# Side-chain recognition between a minibinder and an Arthrobacter UspA domain

The target is a UspA domain-containing protein from Arthrobacter.

Target sequence: MIANDSSASGLPSGPLTYSGPVIAAVIPDQPEGVIRHAAALASSFGTGLVCAYVDMSCYTARNYRDGVERFIPINPDSLNGFDQGTVDRIQEELERRLAGTTVRWSLRGLAGEPAHELSILADRLDASMIVVGTRRPGLSKRLEELVEGSVAAHLAHHQSRPVVVIPLHPHRYGGGR

Starting binder: MLKLRPRTNKGPLIAKVRFDDDDEPMLVIIFPKSKEEENLERAEKIVKALQDNPEDYKEYLKS

All structures and outcomes described here are computed predictions, not experimental measurements.

## Round 1: Positions 25, 42 and 53

If the binder undergoes Pro25→Tyr, Arg42→Leu and Asn53→Thr, its complex with the target is predicted to form about as readily. In the binder's first helix, Leu42 keeps arginine's contact with target Pro162 and exchanges target Tyr18 for Phe45. The loop residues Tyr25 and Thr53 only graze the target. The pose shifts without net benefit, and the starting binder remains the parent sequence.

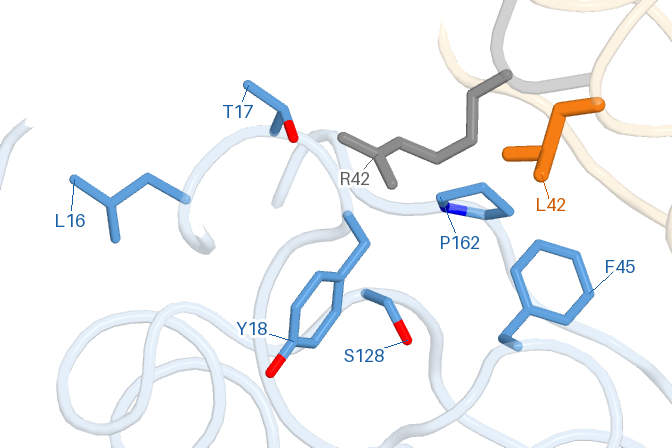
Arg42→Leu near target Tyr18, Phe45 and Pro162, with the old side chain gray, the new one orange and target residues blue. The close-ups each come from a single predicted structure, whose polar contacts are dashed; the description keeps to bonds found in a majority of the models.

## Round 2: Positions 26 and 27

The Met26→Glu, Leu27→Glu variant's predicted engagement with the target fades. Both positions lie on the binder's third strand, where Met26 rests against target His37 and Arg172, and Leu27 against target His37, Val164 and Ile166. The variant cannot be placed reliably and is dropped. Burying a carboxylate against valine and isoleucine is a plausible cost, although neither substitution is tested alone.

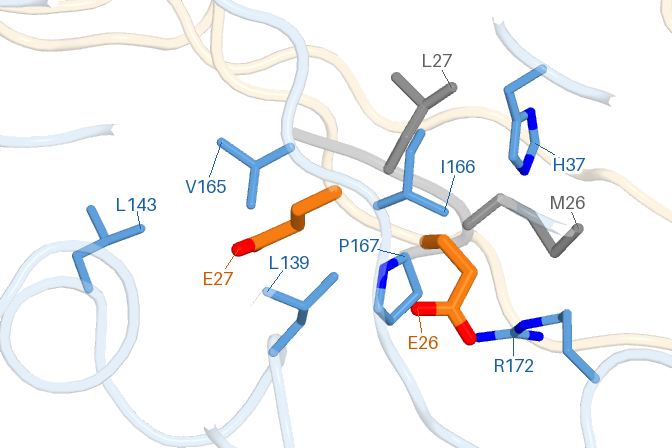
Met26→Glu and Leu27→Glu, laid onto the parent's pose near target His37, Ile166 and Arg172.

## Round 3: Positions 31 and 48

Phe31→Ile with Lys48→Tyr is predicted to make the binder neither tighter nor looser than the parent sequence. Isoleucine loses the third-strand contact that phenylalanine makes with target Pro162, while helix position 48 has no lasting contact in either form. As the pose shifts, new contacts, including binder Pro12 with target Ala156, may offset the losses. The parent stays.

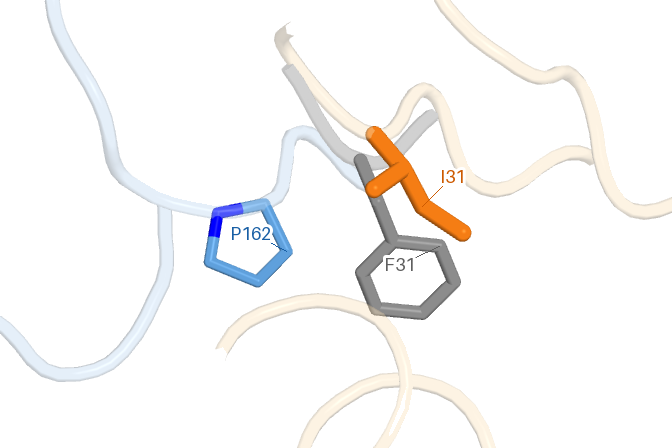
Phe31→Ile beside target Pro162.

## Round 4: Positions 29 and 35

Ile29→Leu with Lys35→Arg, compared with the parent sequence, is equivalent in predicted binding. Either aliphatic isomer covers target Val164 from the third strand. In the following loop, Arg35 reaches target Ser160, which lysine does not, but binder Asn39 loses its hydrogen bond to that serine's backbone. Neither substitution is kept.

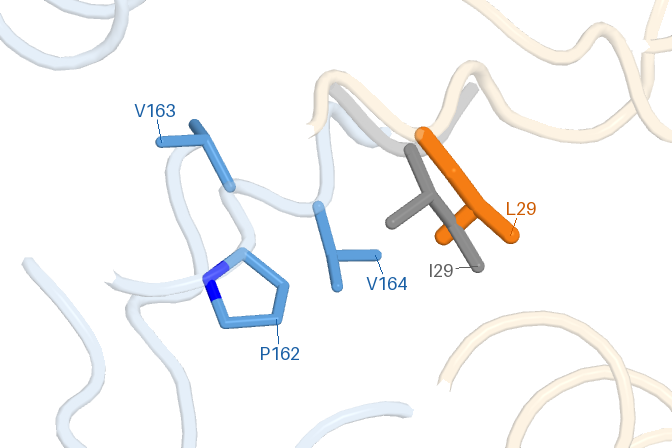
Ile29→Leu beside target Pro162, Val163 and Val164.

## Round 5: Position 10

Calculations indicate that Lys10→Asp is neutral toward complex formation. Neither side chain holds a contact with the target from this loop, which probably explains why reversing the charge matters so little in this pose. Lysine is retained.

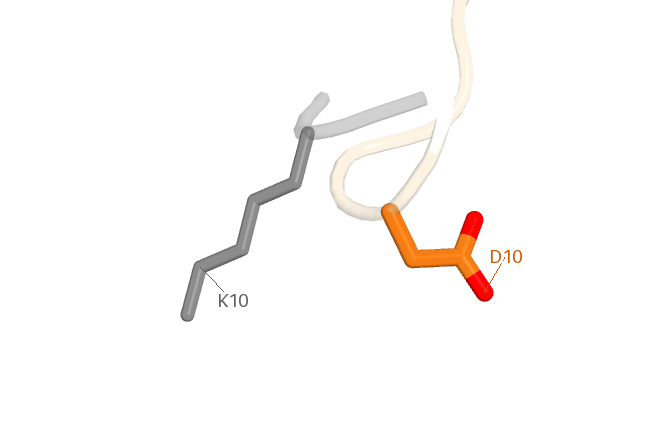
Lys10→Asp, with the old binder laid onto the new pose and no target residue close enough to draw.

## Round 6: Positions 46, 50 and 57

If the binder undergoes Ile46→Val, Leu50→Ile and Tyr57→Val, the complex is predicted to form less readily. In the parent's first helix, Ile46 lies against target Phe45 and Pro162, and Leu50 brushes target Leu41. From the second helix, Tyr57 hydrogen-bonds to target His37 and covers His37, Ala40 and Leu41.

The variant has no dependable pose and is discarded. The smaller valines may leave these surfaces underfilled, and valine cannot make tyrosine's side-chain hydrogen bond, but the individual effects cannot be separated.

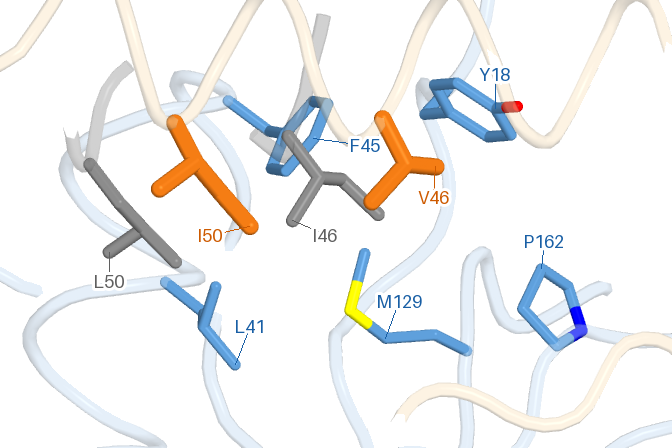
Ile46→Val and Leu50→Ile near target Leu41, Phe45, Met129 and Pro162.

## Round 7: Position 25

The Pro25→Gln variant's modelled engagement with the target weakens. Proline, in the loop before the third strand, only skims target Leu139, yet the variant finds no convincing placement. The contacts do not explain this. Lost loop rigidity is at most a partial answer, since tyrosine is tolerated here among the substitutions of round 1. Proline stays.

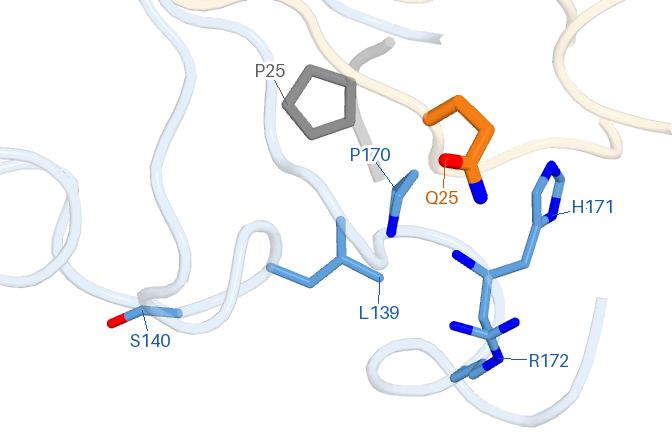
Pro25→Gln near target Leu139, Ser140 and Arg172.

## Round 8: Position 34

Ser34→Tyr is expected to leave the binder neither tighter nor looser than the parent sequence. The loop serine has glancing contact with target Gln159 and Ser160, and tyrosine makes no lasting contact at all. The ring apparently finds no surface to cover, and it is not adopted.

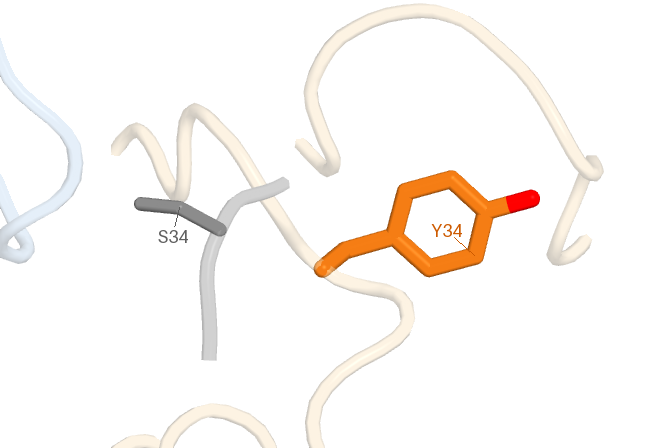
Ser34→Tyr, with the old binder laid onto the new pose and no target residue within drawing range.

## Round 9: Position 63

Ser63→Gln, compared with the parent sequence, is stronger in predicted binding. At the binder's C-terminus, serine brushes target Glu32 and Arg36, whereas the longer glutamine brushes Arg36, Arg97, Gly100 and Thr101. Such light contacts explain little. The benefit may come from the shifted pose, which brings binder Tyr60 against target Ser44 and binder Leu61 against target Ala40. This variant becomes the parent sequence.

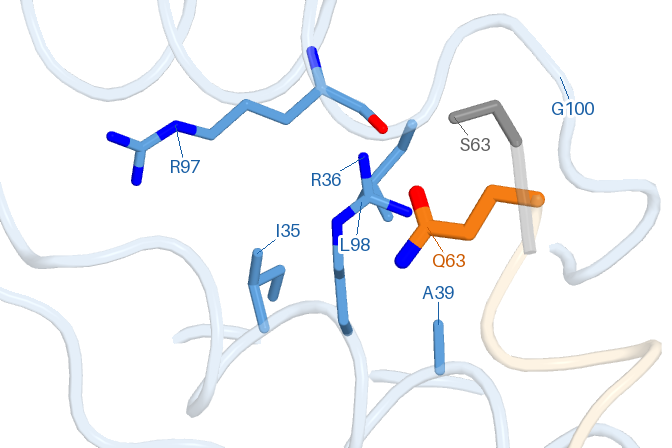
Ser63→Gln, with the old binder laid onto the new pose, near target Arg36, Arg97 and Gly100.

## Round 10: Positions 2, 4 and 63

Calculations indicate that Leu2→Ile, Leu4→Tyr and Gln63→Asp together disfavor complex formation. The two first-strand positions make no lasting target contact before or after. Asp63 leaves glutamine's neighborhood and lies loosely by target His171 and Arg172. The pose shifts, breaking hydrogen bonds from binder Asn39 to the target Ser160 backbone and from binder Tyr57 to target His37. The terminal charge may contribute, as may changes within the binder's own sheet. The Gln63 parent stands.

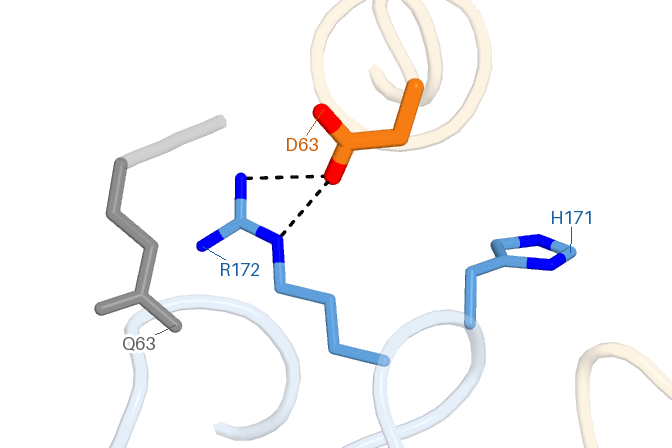
Gln63→Asp, with the old binder laid onto the new pose, near target His171 and Arg172.

## Round 11: Positions 12 and 50

If the binder undergoes Pro12→Leu and Leu50→Ile, the complex is predicted to form more readily. On the second strand, proline has no lasting target contact, but leucine extends onto Ala153, Ala156 and His157 of a target helix. Small alanine side chains leave an accessible nonpolar surface that suits a branched hydrocarbon.

Position 50 holds no contact in either form, so Leu12 is the likelier contributor, though it is not isolated. The pose also shifts, bringing binder Ile46 against target Met129. Both substitutions enter the parent sequence.

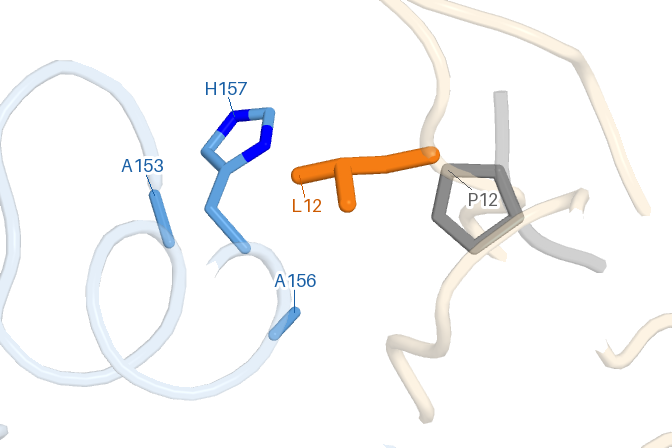
Pro12→Leu beside target Ala153, Ala156 and His157.

## Round 12: Position 57

The Tyr57→His variant's predicted engagement with the target remains steady. Histidine still covers target His37, Ala40 and Leu41 and hydrogen-bonds to His37, although it lacks tyrosine's bonds to target Ser44 and the Ala40 backbone. A polar aromatic ring seems sufficient here, consistent with the poorer prediction for the valine-containing variant of round 6. Tyrosine is retained.

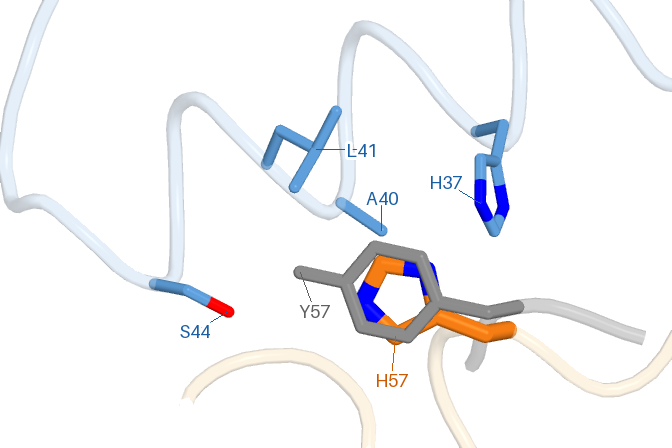
Tyr57→His beside target His37, Ala40, Leu41 and Ser44.

## Round 13: Position 42

Arg42→Val is predicted to make the binder neither tighter nor looser than the parent sequence. Arginine lies against target Pro162, whereas the shorter valine merely grazes Pro162 and Leu16. Together with the leucine of round 1, this suggests that the position needs neither a positive charge nor a long side chain. The parent is unchanged.

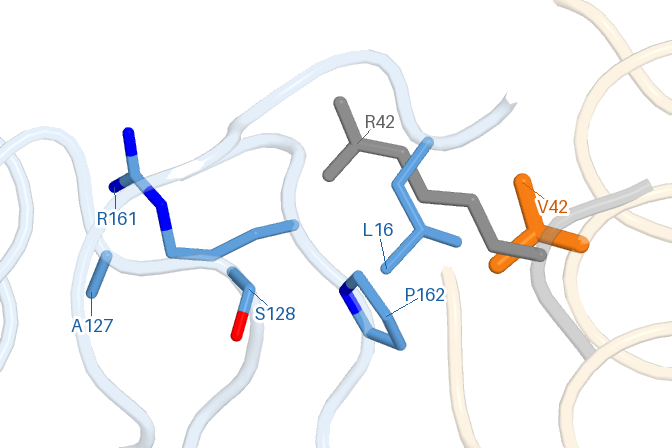
Arg42→Val near target Leu16 and Pro162.

## Round 14: Positions 6 and 31

Pro6→Ile with Phe31→Leu, compared with the parent sequence, is stronger in modelled binding. Position 6, on the first strand, makes no lasting target contact either way. Phe31 by now only skims target Ala156 and Pro162, whereas Leu31 settles against Pro162, as does binder Ile46.

Leucine may fit the proline ring better than phenylalanine or the β-branched isoleucine of round 3, but Ile6 could also help through the binder's fold. Both are carried forward.

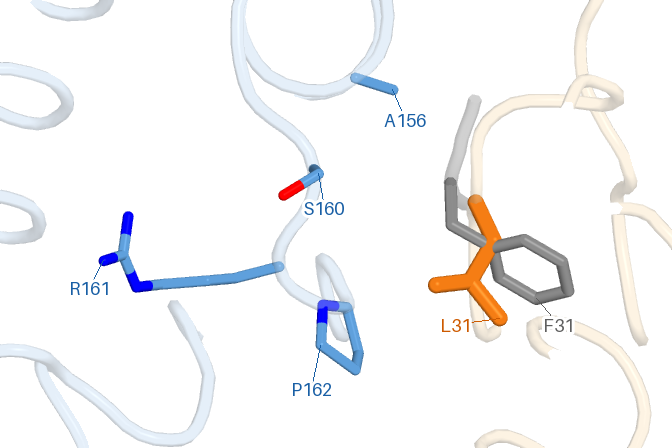
Phe31→Leu near target Ala156 and Pro162.

## Round 15: Positions 28, 59 and 60

Calculations indicate that Val28→Tyr, Glu59→Arg and Tyr60→Leu together favor complex formation. Position 28 keeps the backbone hydrogen bond that pairs the third strand with target Val165. Its side chain, however, trades valine's contact with target Leu139 for a broader patch formed by Leu143, Leu146 and Pro167, a good match for an aromatic ring.

In the second helix, Leu60 rests on target Ala40, whereas Tyr60 only brushes target Arg36, and position 59 remains without lasting contact. Binder Ile50 also reaches target Leu41. Better nonpolar packing plausibly explains the gain, though no single substitution can be credited. All three join the parent sequence.

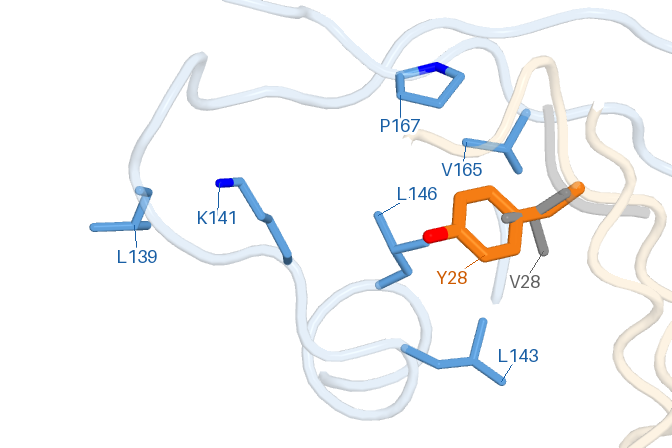
Val28→Tyr among target Leu139, Leu143, Leu146, Val165 and Pro167.

## Round 16: Position 41

If the binder undergoes Glu41→Lys, the complex is expected to form just as readily. The first-helix glutamate touches target Leu16, a contact lysine does not keep. Leucine offers no charged partner to either residue, so the contact is probably peripheral. Glutamate stays.

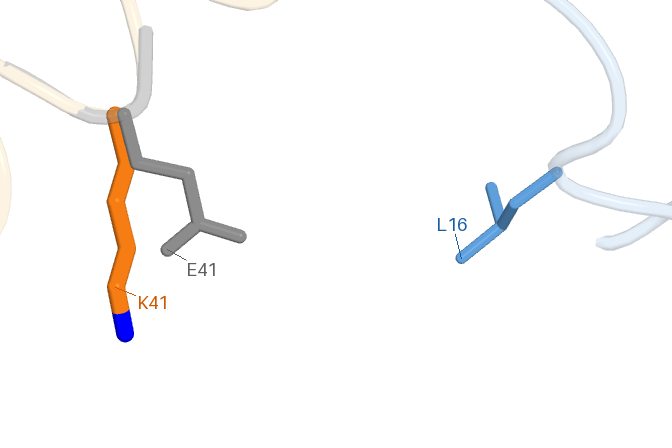
Glu41→Lys near target Leu16.

## Round 17: Positions 41 and 45

The Glu41→Lys, Lys45→Arg variant's computed engagement with the target holds steady. Lys41 only brushes target Leu16. One helical turn along, Lys45 lies against target Leu16 and Tyr18, while Arg45 lies against target Tyr18 and Phe45. Both long, basic side chains can rest along aromatic rings, so the exchange appears even. Neither substitution is kept.

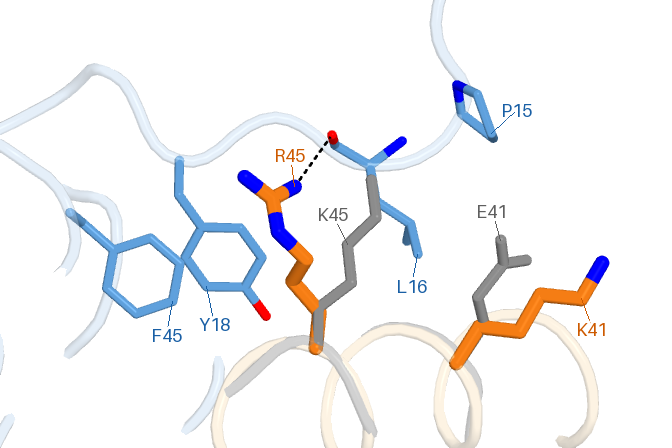
Glu41→Lys and Lys45→Arg near target Leu16, Tyr18 and Phe45.

## The resulting binder

The best design is the parent sequence established in round 15. Its interface is modelled with confidence, and its predicted binding is far better than that of the starting binder. It carries Pro6→Ile, Pro12→Leu, Val28→Tyr, Phe31→Leu, Leu50→Ile, Glu59→Arg, Tyr60→Leu and Ser63→Gln.

Final sequence: MLKLRIRTNKGLLIAKVRFDDDDEPMLYIILPKSKEEENLERAEKIVKAIQDNPEDYKRLLKQ

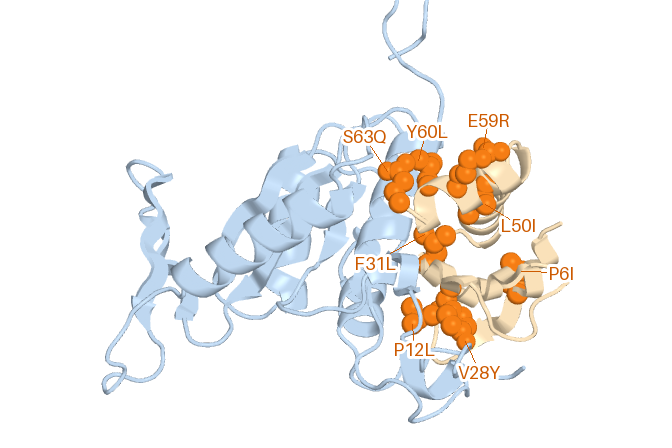
The final complex, with the target pale blue, the binder pale orange and side chains that differ from the start as orange spheres.

## What the target asks of a binder

The predictions favor a binder strand paired with the target's, through backbone hydrogen bonds from binder positions 28 and 30 to target Val165 and Val163. Largely nonpolar side chains surround this pairing: Leu27 on target Val164 and Ile166, Tyr28 on target Leu143, Leu146 and Pro167, and Leu31 on target Pro162. From the neighboring strand, Leu12 covers target Val147, Ala153, Ala156 and His157.

In the binder's helices, the models favor aliphatic bulk at position 46 against target Phe45, Met129 and Pro162, with Ile50 on target Leu41 and Leu60 on target Ala40. Position 57 suits a hydrogen-bonding ring, tyrosine or histidine, beside target His37. Glutamine is preferred to serine at the C-terminus, near target Arg36. Positions 41, 42 and 45 tolerate change. Position 10 does so early on, although its lysine forms a salt bridge with target Glu148 in the final model.

The predictions argue against glutamine at position 25 and, with the caution due to combined substitutions, against glutamates at 26 and 27, valines at 46 and 57, and aspartate at 63.